A nanobody against a Mycobacteriales serine/threonine-protein kinase

The target, a serine/threonine-protein kinase from Mycobacteriales (possibly a single domain of it), has the sequence: MGERGSLAAGQVIGGYTVIRTLGAGGMGTVYLVAHPRLPRHQALKVLSSALGGDPSFRERFRREADLAARLDHPNIVSVQDAGVDGDVMWIAMQYVDGTDTAAMLRDADGPLPAGTVVEIIAQVAAALDYAHAKGTLHRDVKPANILVVAPASDVRGPVGALPVPRALIGDFGVARLLSETTDLTGTGNMIGTLAYAAPEMFSGAPLTPAVDVYALAARCTNYSVAHRCSQRLISSR

The starting nanobody has the sequence: DVQLVESGGGLVQPGGSLRLSCAASESSIEIYSIAWYRQGPGEQRELVAVINSYGNTAYADSVKGRFTISRDNAKNMVYLLMSNLRPEDTAVYYCNRPYRKPWGQGTQVTVSS

In silico complex, binder last:
């Protein structure tokens, strides 16, 4: 079959039935899927088939999926299963009903309230602290990997105050898997978002939790810039 | 991308009822939370009710016990049944996915004698 085709609705991978695409990225595509036996939805990340034929890559994939699956934190997107179906490697994870902070920033009507930004950052920081204490680095902290859950709790305050946001960070271990794939390609091709990478990622020095903290600090600045841009658009009306 | 269109607004007397409809097209809403918001004259848009993809609901304190949000995924619709309406409920009502653009035109609800 064509290597560029997305999986079609109704197609089965790893026992999961594809409903539709949720997003596409450098290493693969994320689908909304139905669980084979339970009436629930999950997100399924399907990695590029070009990599699935390499036994060394499959072993690293299994290792990274296993490490991510051990993370059990309310602010980390849960990895629930992983496997290989033919040459297709897949990761099943919690579906989060909400939006990512990249989309949230683009769609803001005006400045994001400072309290909202602080709360999102605090929750992601707690998730990173937890993961770092277990020896796991994220390596790709960016707005697209930070999800905000749709409101489901009481609206507080006398006039339409938004609920306290719930945030989760996803895609733990993906950047490490990408880095080792660069070695396999022999080109030194860097995949991922370099705009927020900590300086030591370019030097070959051992990576530490500081790379995630640096990237999270850049998100604070990024949200502040979007805040200002949104405020200007509103005032020009 | 899902598109949402509001309808069902109108003029109603205090104590009356209306049912607002949020019709979705382009994509299914089955995986999305959908919320109703309202905006009175000179006021900020405020969250009124939300229903998540599993049918769980939450309401603003000002409407609890009077408004009911529901969904029909087969028809790709979300509804807001408004009962015991008060003049304070007068507003333009919008449905949307939380945290997303664009906003629709909304539907005007006017409660007056």
């Amino acid at each position: 079959m064509g290597e560029r085709g997305s999986l079609a609705a109704g197609q089965v991978i790893g026992g999961y039935t594809v409903i539709r695409t949720l997003g596409a990225g450098g290493m693969g595509t994320v689908y909304l899927v139905a669980h084979p036996r339970l009436p629930r939805h999950q997100a399924l990340k399907v990695l590029s088939s070009a990599l699935g034929g390499d036994p060394s890559f499959r072993e690293r994939f299994r290792r990274e999926a296993d490490l991510a699956a051990r993370l059990d934190h309310p602010n980390i997107v849960s990895v629930q299963d992983a496997g290989v179906d033919g040459d297709v490697m897949w990761i099943a994870m919690q579906y989060v009903d909400g939006t990512d902070t990249a989309a949230m920033l683009r769609d803001a009507d005006g400045p994001l309230p400072a309290g909202t930004v602080v709360e999102i950052i605090a929750q992601v920081a707690a998730a990173l602290d937890y993961a770092h204490a277990k020896g796991t680095l994220h390596r790709d902290v960016k707005p697209a990997n930070i999800l905000v859950v749709a409101p489901a709790s009481d609206v507080r305050g006398p006039v339409g105050a938004l609920p306290v946001p719930r945030a989760l960070i996803g895609d733990f271990g993906v950047a490490r898997l990408l880095s080792e794939t660069t070695d396999l390609t022999g080109t030194g091709n860097m995949i991922g978002t370099l705009a927020y990478a900590a300086p030591e990622m370019f030097s070959g020095a051992p990576l530490t939790p500081a790379v995630d903290v640096y990237a999270l600090a850049a998100r604070c600045t990024n949200y502040s810039v979007a805040h200002r841009c949104s405020q200007r658009l509103i005032s020009s009306r | 991308d899902v598109q949402l269109v509001e309808s069902g607004g109108g003029l109603v007397q205090p104590g009356g009822s209306l049912r607002l409809s949020c019709a979705a097209s382009e994509s299914s809403i089955e995986i999305y939370s959908i919320a109703w918001y309202r905006q009175g004259p000179g006021e900020q848009r405020e969250l009124v009710a939300v229903i998540n993809s599993y049918g769980n609901t939450a309401y603003a304190d000002s409407v609890k016990g009077r408004f009911t949000i529901s969904r029909d995924n087969a028809k790709n619709m979300v509804y807001l049944l408004m009962s015991n309406l008060r003049p304070e409920d007068t507003a333009v009502y919008y449905c949307n996915r939380p945290y997303r653009k664009p906003w629709g035109q909304g539907t005007q609800v006017t409660v007056s004698s």

The site on the target includes Arg20, Leu32, His41, Tyr95 and Asp97, a patch formed by Thr99, Met104 and Val148, the acidic Asp107 and Asp109, and a largely nonpolar stretch from Ala150 to Pro163. The nanobody meets it with all three CDR loops and part of its framework. Numbering runs sequentially along each chain and follows no antibody scheme. Every structure here is computed, and every ranking reflects a modelled interface, with no measurement of binding. Each variant is compared with its parent, the best design up to that point.

The variant I31L/A58N/Y99G/K101R ranks worse than the starting design. In the parent, Ile31 of CDR1 packs against target Leu32, His41 and Tyr95, and Ala58 of CDR2 against target Ala152 and Ser153. In CDR3, Tyr99 lies on target Thr99, Met104, Val148 and Pro151, while Lys101 pairs with target Asp109. The variant has no reliable pose. Removing the Tyr99 ring is a plausible cause, but the four substitutions cannot be separated.

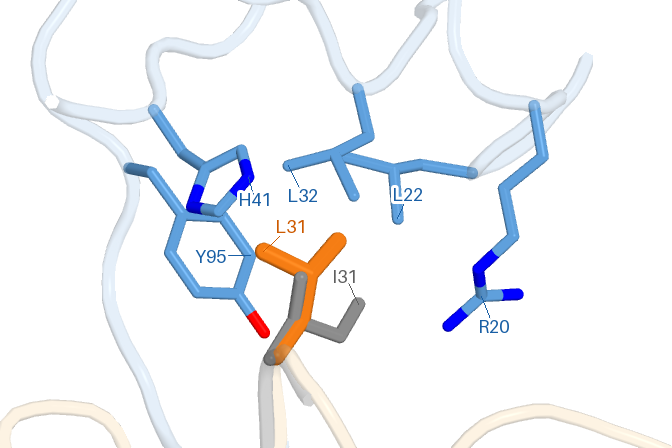
I31L, laid onto the parent's pose near target Leu32, His41 and Tyr95, with the old side chain gray, the new one orange and target residues blue. Dashes in these pictures mark polar contacts in a single prediction; some don't hold up in repeat predictions, and the text doesn't count them.

A58V/Y99V also ranks worse, again without a dependable pose. Valine is hydrophobic, but probably too short to span the patch that Tyr99 covers. At position 58 it adds bulk where a methyl group meets target Ala152 and Ser153. Either change could be responsible.

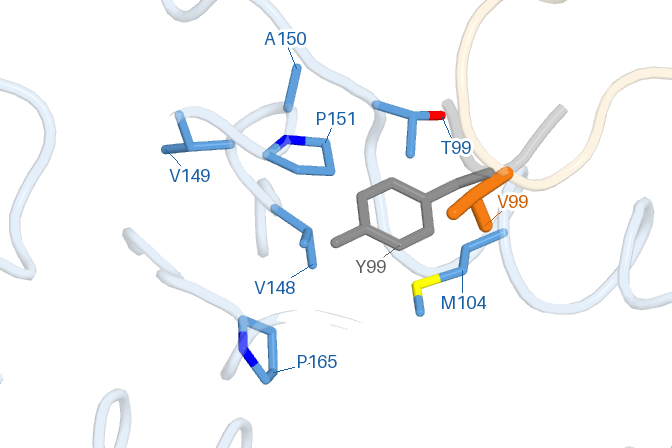
Y99V, laid onto the parent's pose near target Thr99, Met104, Val148 and Pro151.

V50W, in CDR2, ranks worse. Val50 rests on target Pro151, and with tryptophan in its place the nanobody cannot be placed confidently. An indole ring can stack well on proline, so the likely difficulty is lack of room.

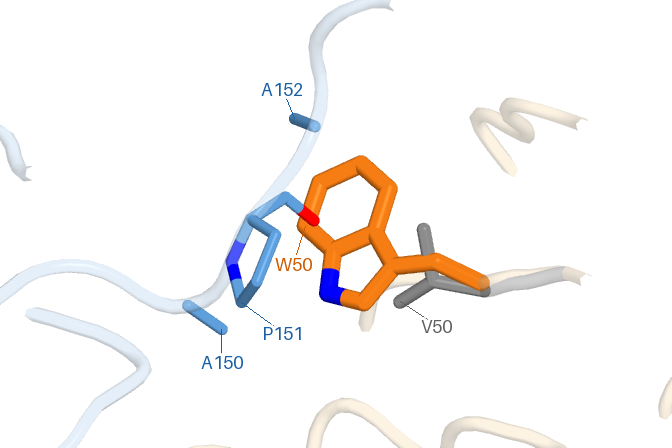
V50W, laid onto the parent's pose near target Ala150, Pro151 and Ala152.

I31T ranks better and becomes the parent. Thr31 gives up the isoleucine's contacts with target His41 and Tyr95, keeps Leu32, and gains packing on Ile19 and a hydrogen bond to Arg20. Nanobody Tyr54 now reaches target Arg40 and the His41 backbone. Threonine offers both a methyl and a hydroxyl, which seems to suit a spot where aliphatic side chains adjoin an arginine.

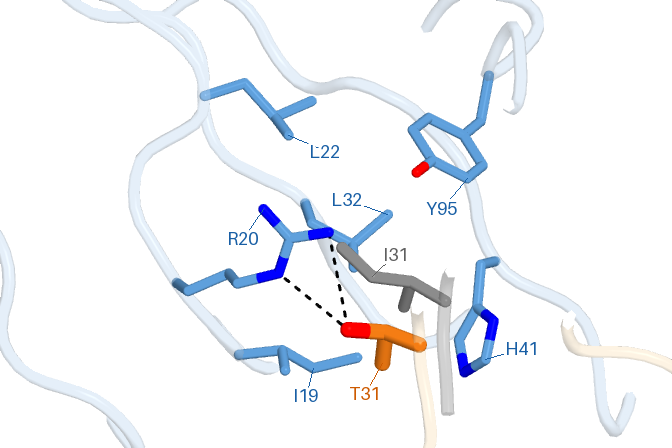
I31T, with target Ile19, Arg20, Leu32, His41 and Tyr95.

With Y99W the design ranks better again, and the substitution is kept. Tyr99 packs on target Thr99, Met104, Val148 and Pro151 and, in this parent, hydrogen bonds to the Val149 backbone. Trp99 loses that bond but extends the packing to Val149 and Ala150. The broader ring appears to cover this mostly nonpolar patch more fully, although neighbouring Pro98 of the nanobody loses its own packing there.

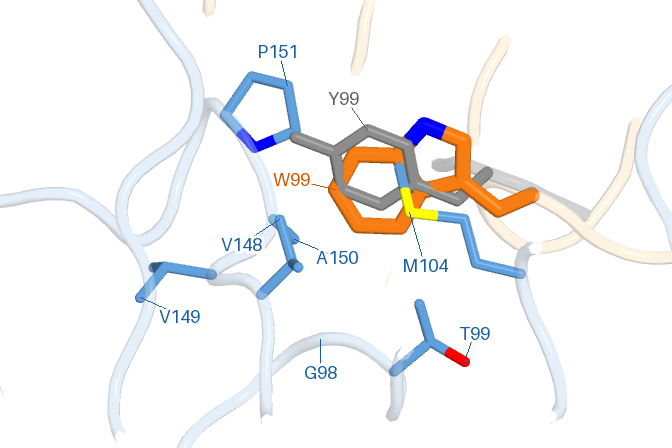
Y99W, with target Thr99, Met104 and Val148 through Pro151.

R100E, in CDR3, ranks worse. Arg100 hydrogen bonds to target Thr99, whereas Glu100 loses this bond and brings a negative charge close to target Asp107. Repulsion between the carboxylates is the likely cost.

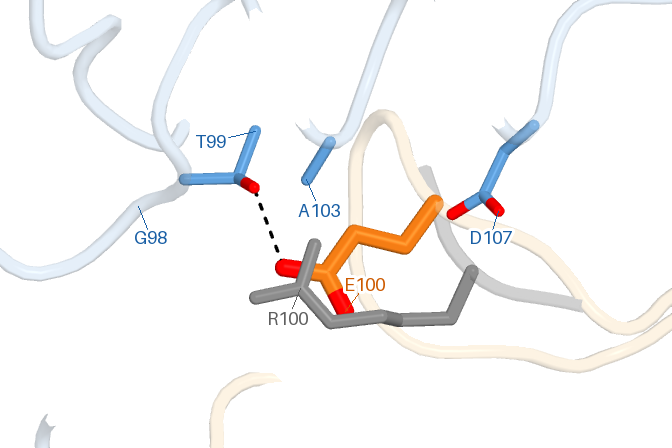
R100E, with target Thr99, Ala103 and Asp107.

The reversion T31I ranks far worse. Thr31 packs on target Ile19 and Leu32 and bonds to Arg20 through both backbone and side chain, while the isoleucine variant finds no convincing pose. This supports a role for the hydroxyl, though it does not explain why Ile31 allows a pose in the starting design and not here.

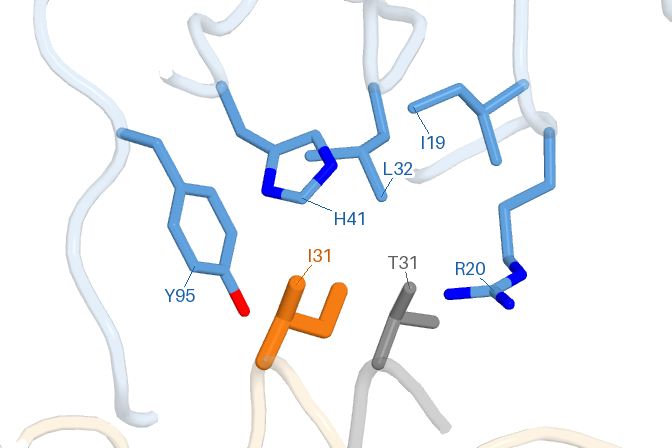
T31I, with target Ile19, Arg20, Leu32, His41 and Tyr95.

T57R/Y59R, in CDR2, ranks far better, and both substitutions are carried forward. Thr57 only grazes target Ala152 and Gly160, and Tyr59 makes a main-chain hydrogen bond with Gly160. Both arginines pack on target Val159, and the main chain of residue 59 now pairs with Leu162 as well as Gly160. Between them, Ala58 settles against target Leu162. Neither arginine forms a salt bridge, so the gain probably comes from their long aliphatic stems and from closer backbone pairing. This variant alone cannot divide the credit.

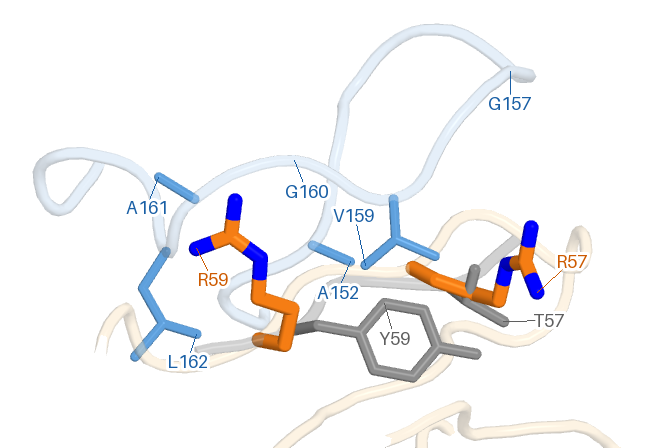
T57R and Y59R, with target Ala152 and Val159 through Leu162.

V50M ranks far worse. Val50 now packs on target Pro151 and Ala152, and methionine leaves the complex without a trustworthy pose. Since both a flexible chain and a rigid ring fare poorly here, the space seems to fit only a compact side chain.

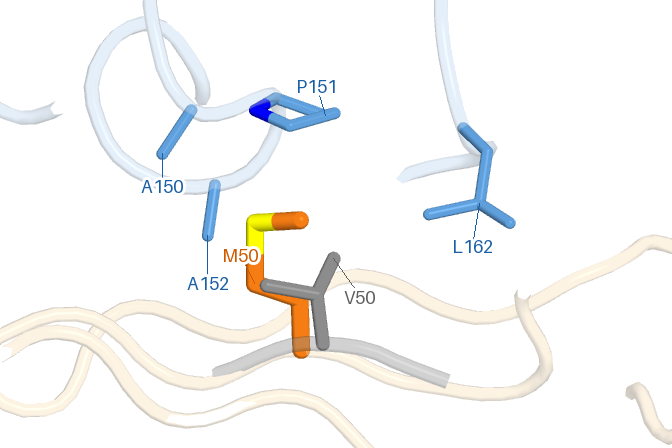
V50M, with target Ala150, Pro151, Ala152 and Leu162.

A58T likewise ranks far worse. Ala58 sits against target Ala152 and Leu162, whereas Thr58 touches Ala152 and Ser153 in a shifted pose. Nanobody Val50 and Asn52 lose target Ala152, and Arg59 loses its main-chain bond with Gly160. A branched side chain probably wedges the two surfaces apart, which would also fit the earlier variants carrying asparagine or valine here.

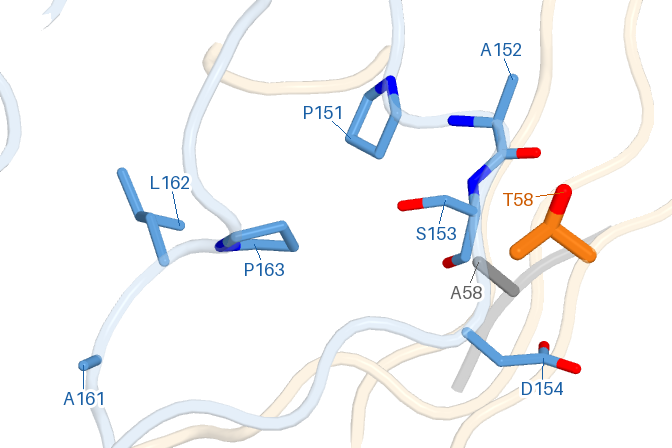
A58T, with target Pro151, Ala152, Ser153 and Leu162.

P98L, in CDR3, ranks worse. Pro98 packs on target Pro151, but Leu98 meets Ala150 instead and the pose moves. Nanobody Leu47 comes away from target Pro151, and Val50 and Asn52 from Ala152, despite new CDR2 contacts nearby. Proline's small ring and restricted backbone may help hold the nanobody in register.

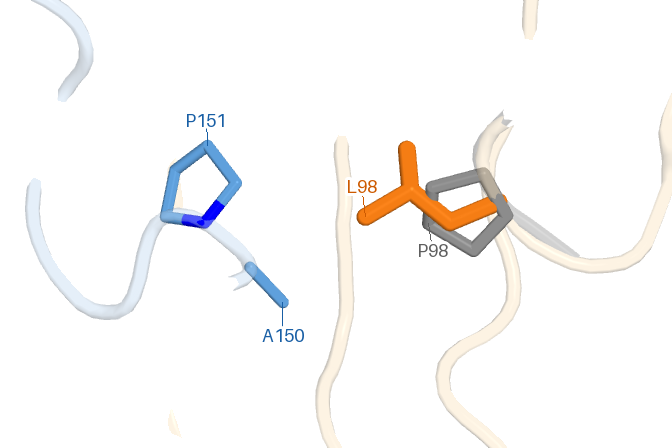
P98L, with target Ala150 and Pro151.

N52D, in CDR2, ranks far worse. Asn52 packs on target Ala152, while Asp52 only brushes that residue and target Asp97. More distant contacts also go, including that of Trp99 with target Pro151. The two side chains are nearly the same shape, so the penalty likely comes from placing a negative charge in a sheltered spot near another carboxylate.

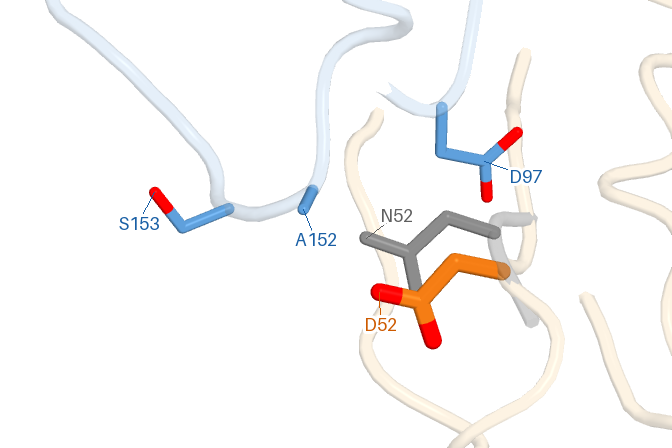
N52D, with target Asp97, Ala152 and Ser153.

W99A ranks far worse and yields no credible pose. A methyl group cannot replace a ring that covers target Thr99, Met104 and Val148 through Pro151. This single substitution points to residue 99 as an anchor, in agreement with the glycine and valine variants.

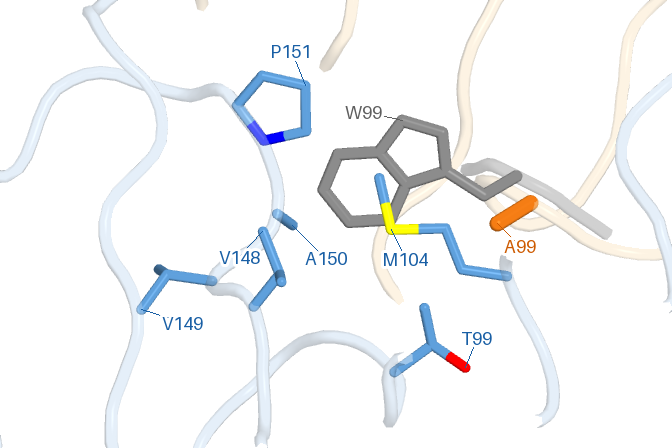
W99A, laid onto the parent's pose near target Thr99, Met104 and Val148 through Pro151.

S53D/A58K, in CDR2, ranks far worse too. Ser53 lies at the edge of contact with target Asp97, and Asp53 sets a like charge beside it. Lys58 keeps target Ala152 but exchanges Leu162 for Gly160 and Ala161. Repulsion and excess bulk are both plausible causes, and their shares are unknown.

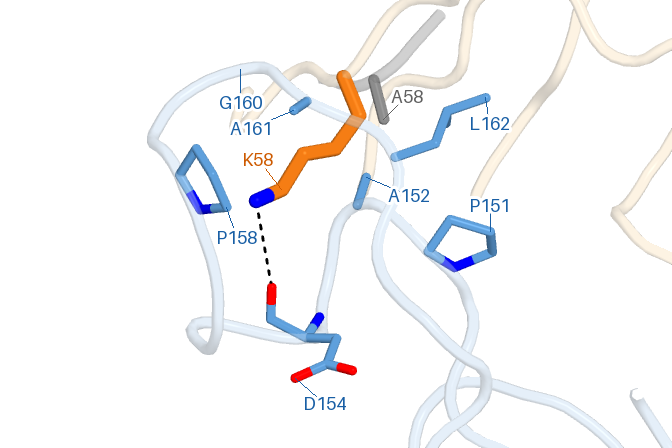
A58K, with target Ala152, Gly160, Ala161 and Leu162.

The reversion R59Y ranks far worse. Arg59 packs on target Val159 and pairs its main chain with Gly160 and Leu162, whereas Tyr59 holds no consistent contact. Ala58 loses target Leu162, and the parent's salt bridge between Arg100 and target Asp107 disappears. Arg59 therefore matters in its own right, and Arg57 cannot stand in for it. Its side chain seems to support the backbone pairing.

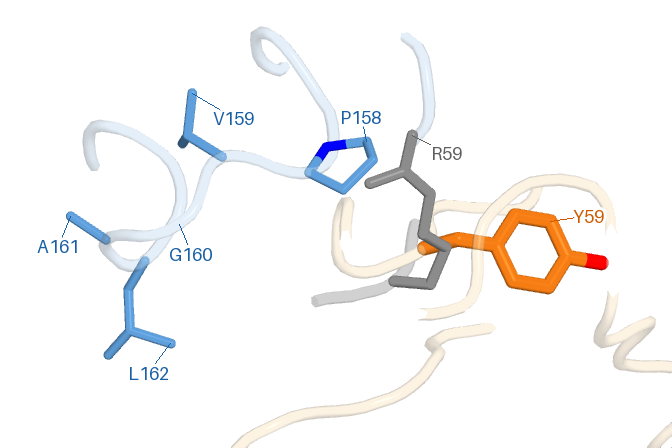
R59Y, with target Val159, Gly160, Ala161 and Leu162.

S33T/W99Y ranks worse. In CDR1, Thr33 retains the serine's hydrogen bond to target Asp97 and adds packing on Ala150. Tyr99 trades the tryptophan's packing on target Val149 and Ala150 for a hydrogen bond to the Val149 backbone, and Arg100 and Lys101 lose their bonds to target Asp107. The result fits the earlier advantage of tryptophan, but Thr33 may also contribute.

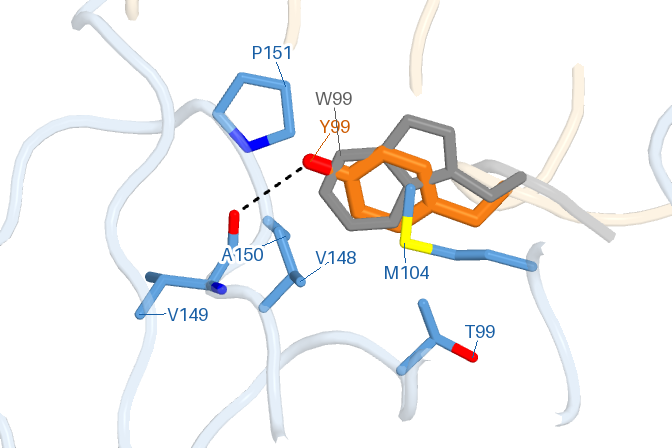
W99Y, with target Thr99, Met104 and Val148 through Pro151.

Y54P/N56K/W99Y/K101G ranks better and replaces the parent. In CDR2, Pro54 gives up the tyrosine's backbone bond to target Arg156 and makes no lasting contact. Asn56 bonds to the backbone of target Ser153 and Arg156, whereas Lys56 packs on Val155 and bonds to its backbone. Arg57 gains main-chain bonds with target Pro158 and Gly160. In CDR3, Tyr99 covers less than tryptophan, and Gly101 keeps the backbone bond to target Asp107 without the lysine's packing. Closer pairing along CDR2 may outweigh these losses, but no one substitution can be credited.

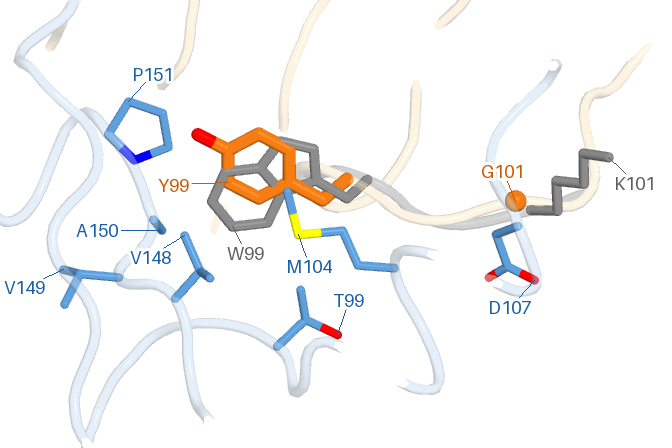
W99Y and K101G, with target Thr99, Met104, Asp107, Val148 and Pro151.

This design is the best overall. It ranks far better than the start, has a confidently predicted interface, and carries I31T/Y54P/N56K/T57R/Y59R/K101G, with residue 99 back at tyrosine.

Its sequence is: DVQLVESGGGLVQPGGSLRLSCAASESSIETYSIAWYRQGPGEQRELVAVINSPGKRARADSVKGRFTISRDNAKNMVYLLMSNLRPEDTAVYYCNRPYRGPWGQGTQVTVSS

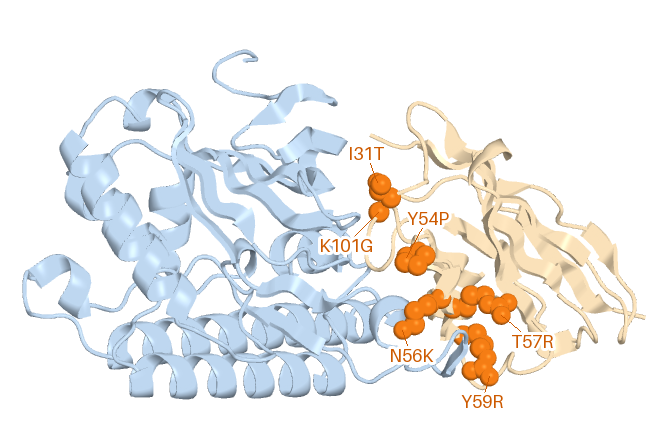
The final complex, with the target pale blue, the nanobody pale orange and side chains that differ from the start as orange spheres.

For this target, the predictions favor a large aromatic residue at nanobody position 99, over target Thr99, Met104, Val148 and Pro151. Tryptophan leads in the direct comparison, tyrosine serves in the best design, and small side chains should be avoided. They also favor a CDR2 whose backbone pairs with the target between Pro158 and Leu162, with arginine at 59 lying on Val159. Arg57 and Lys56 accompany it in the best design, though neither is tested alone. Around target Ala150 to Ala152 the modelled fit is close, so compact Val50, Ala58 and Pro98 are preferred to anything bulkier.

Among the polar contacts, the predictions favor threonine at 31, where it can bond to target Arg20 while touching Leu32, and arginine at 100 beside target Asp107. A hydroxyl at 33 keeps its bond to target Asp97. Acidic side chains are best avoided at 52 and 100, and probably at 53, where they approach the target's own aspartates.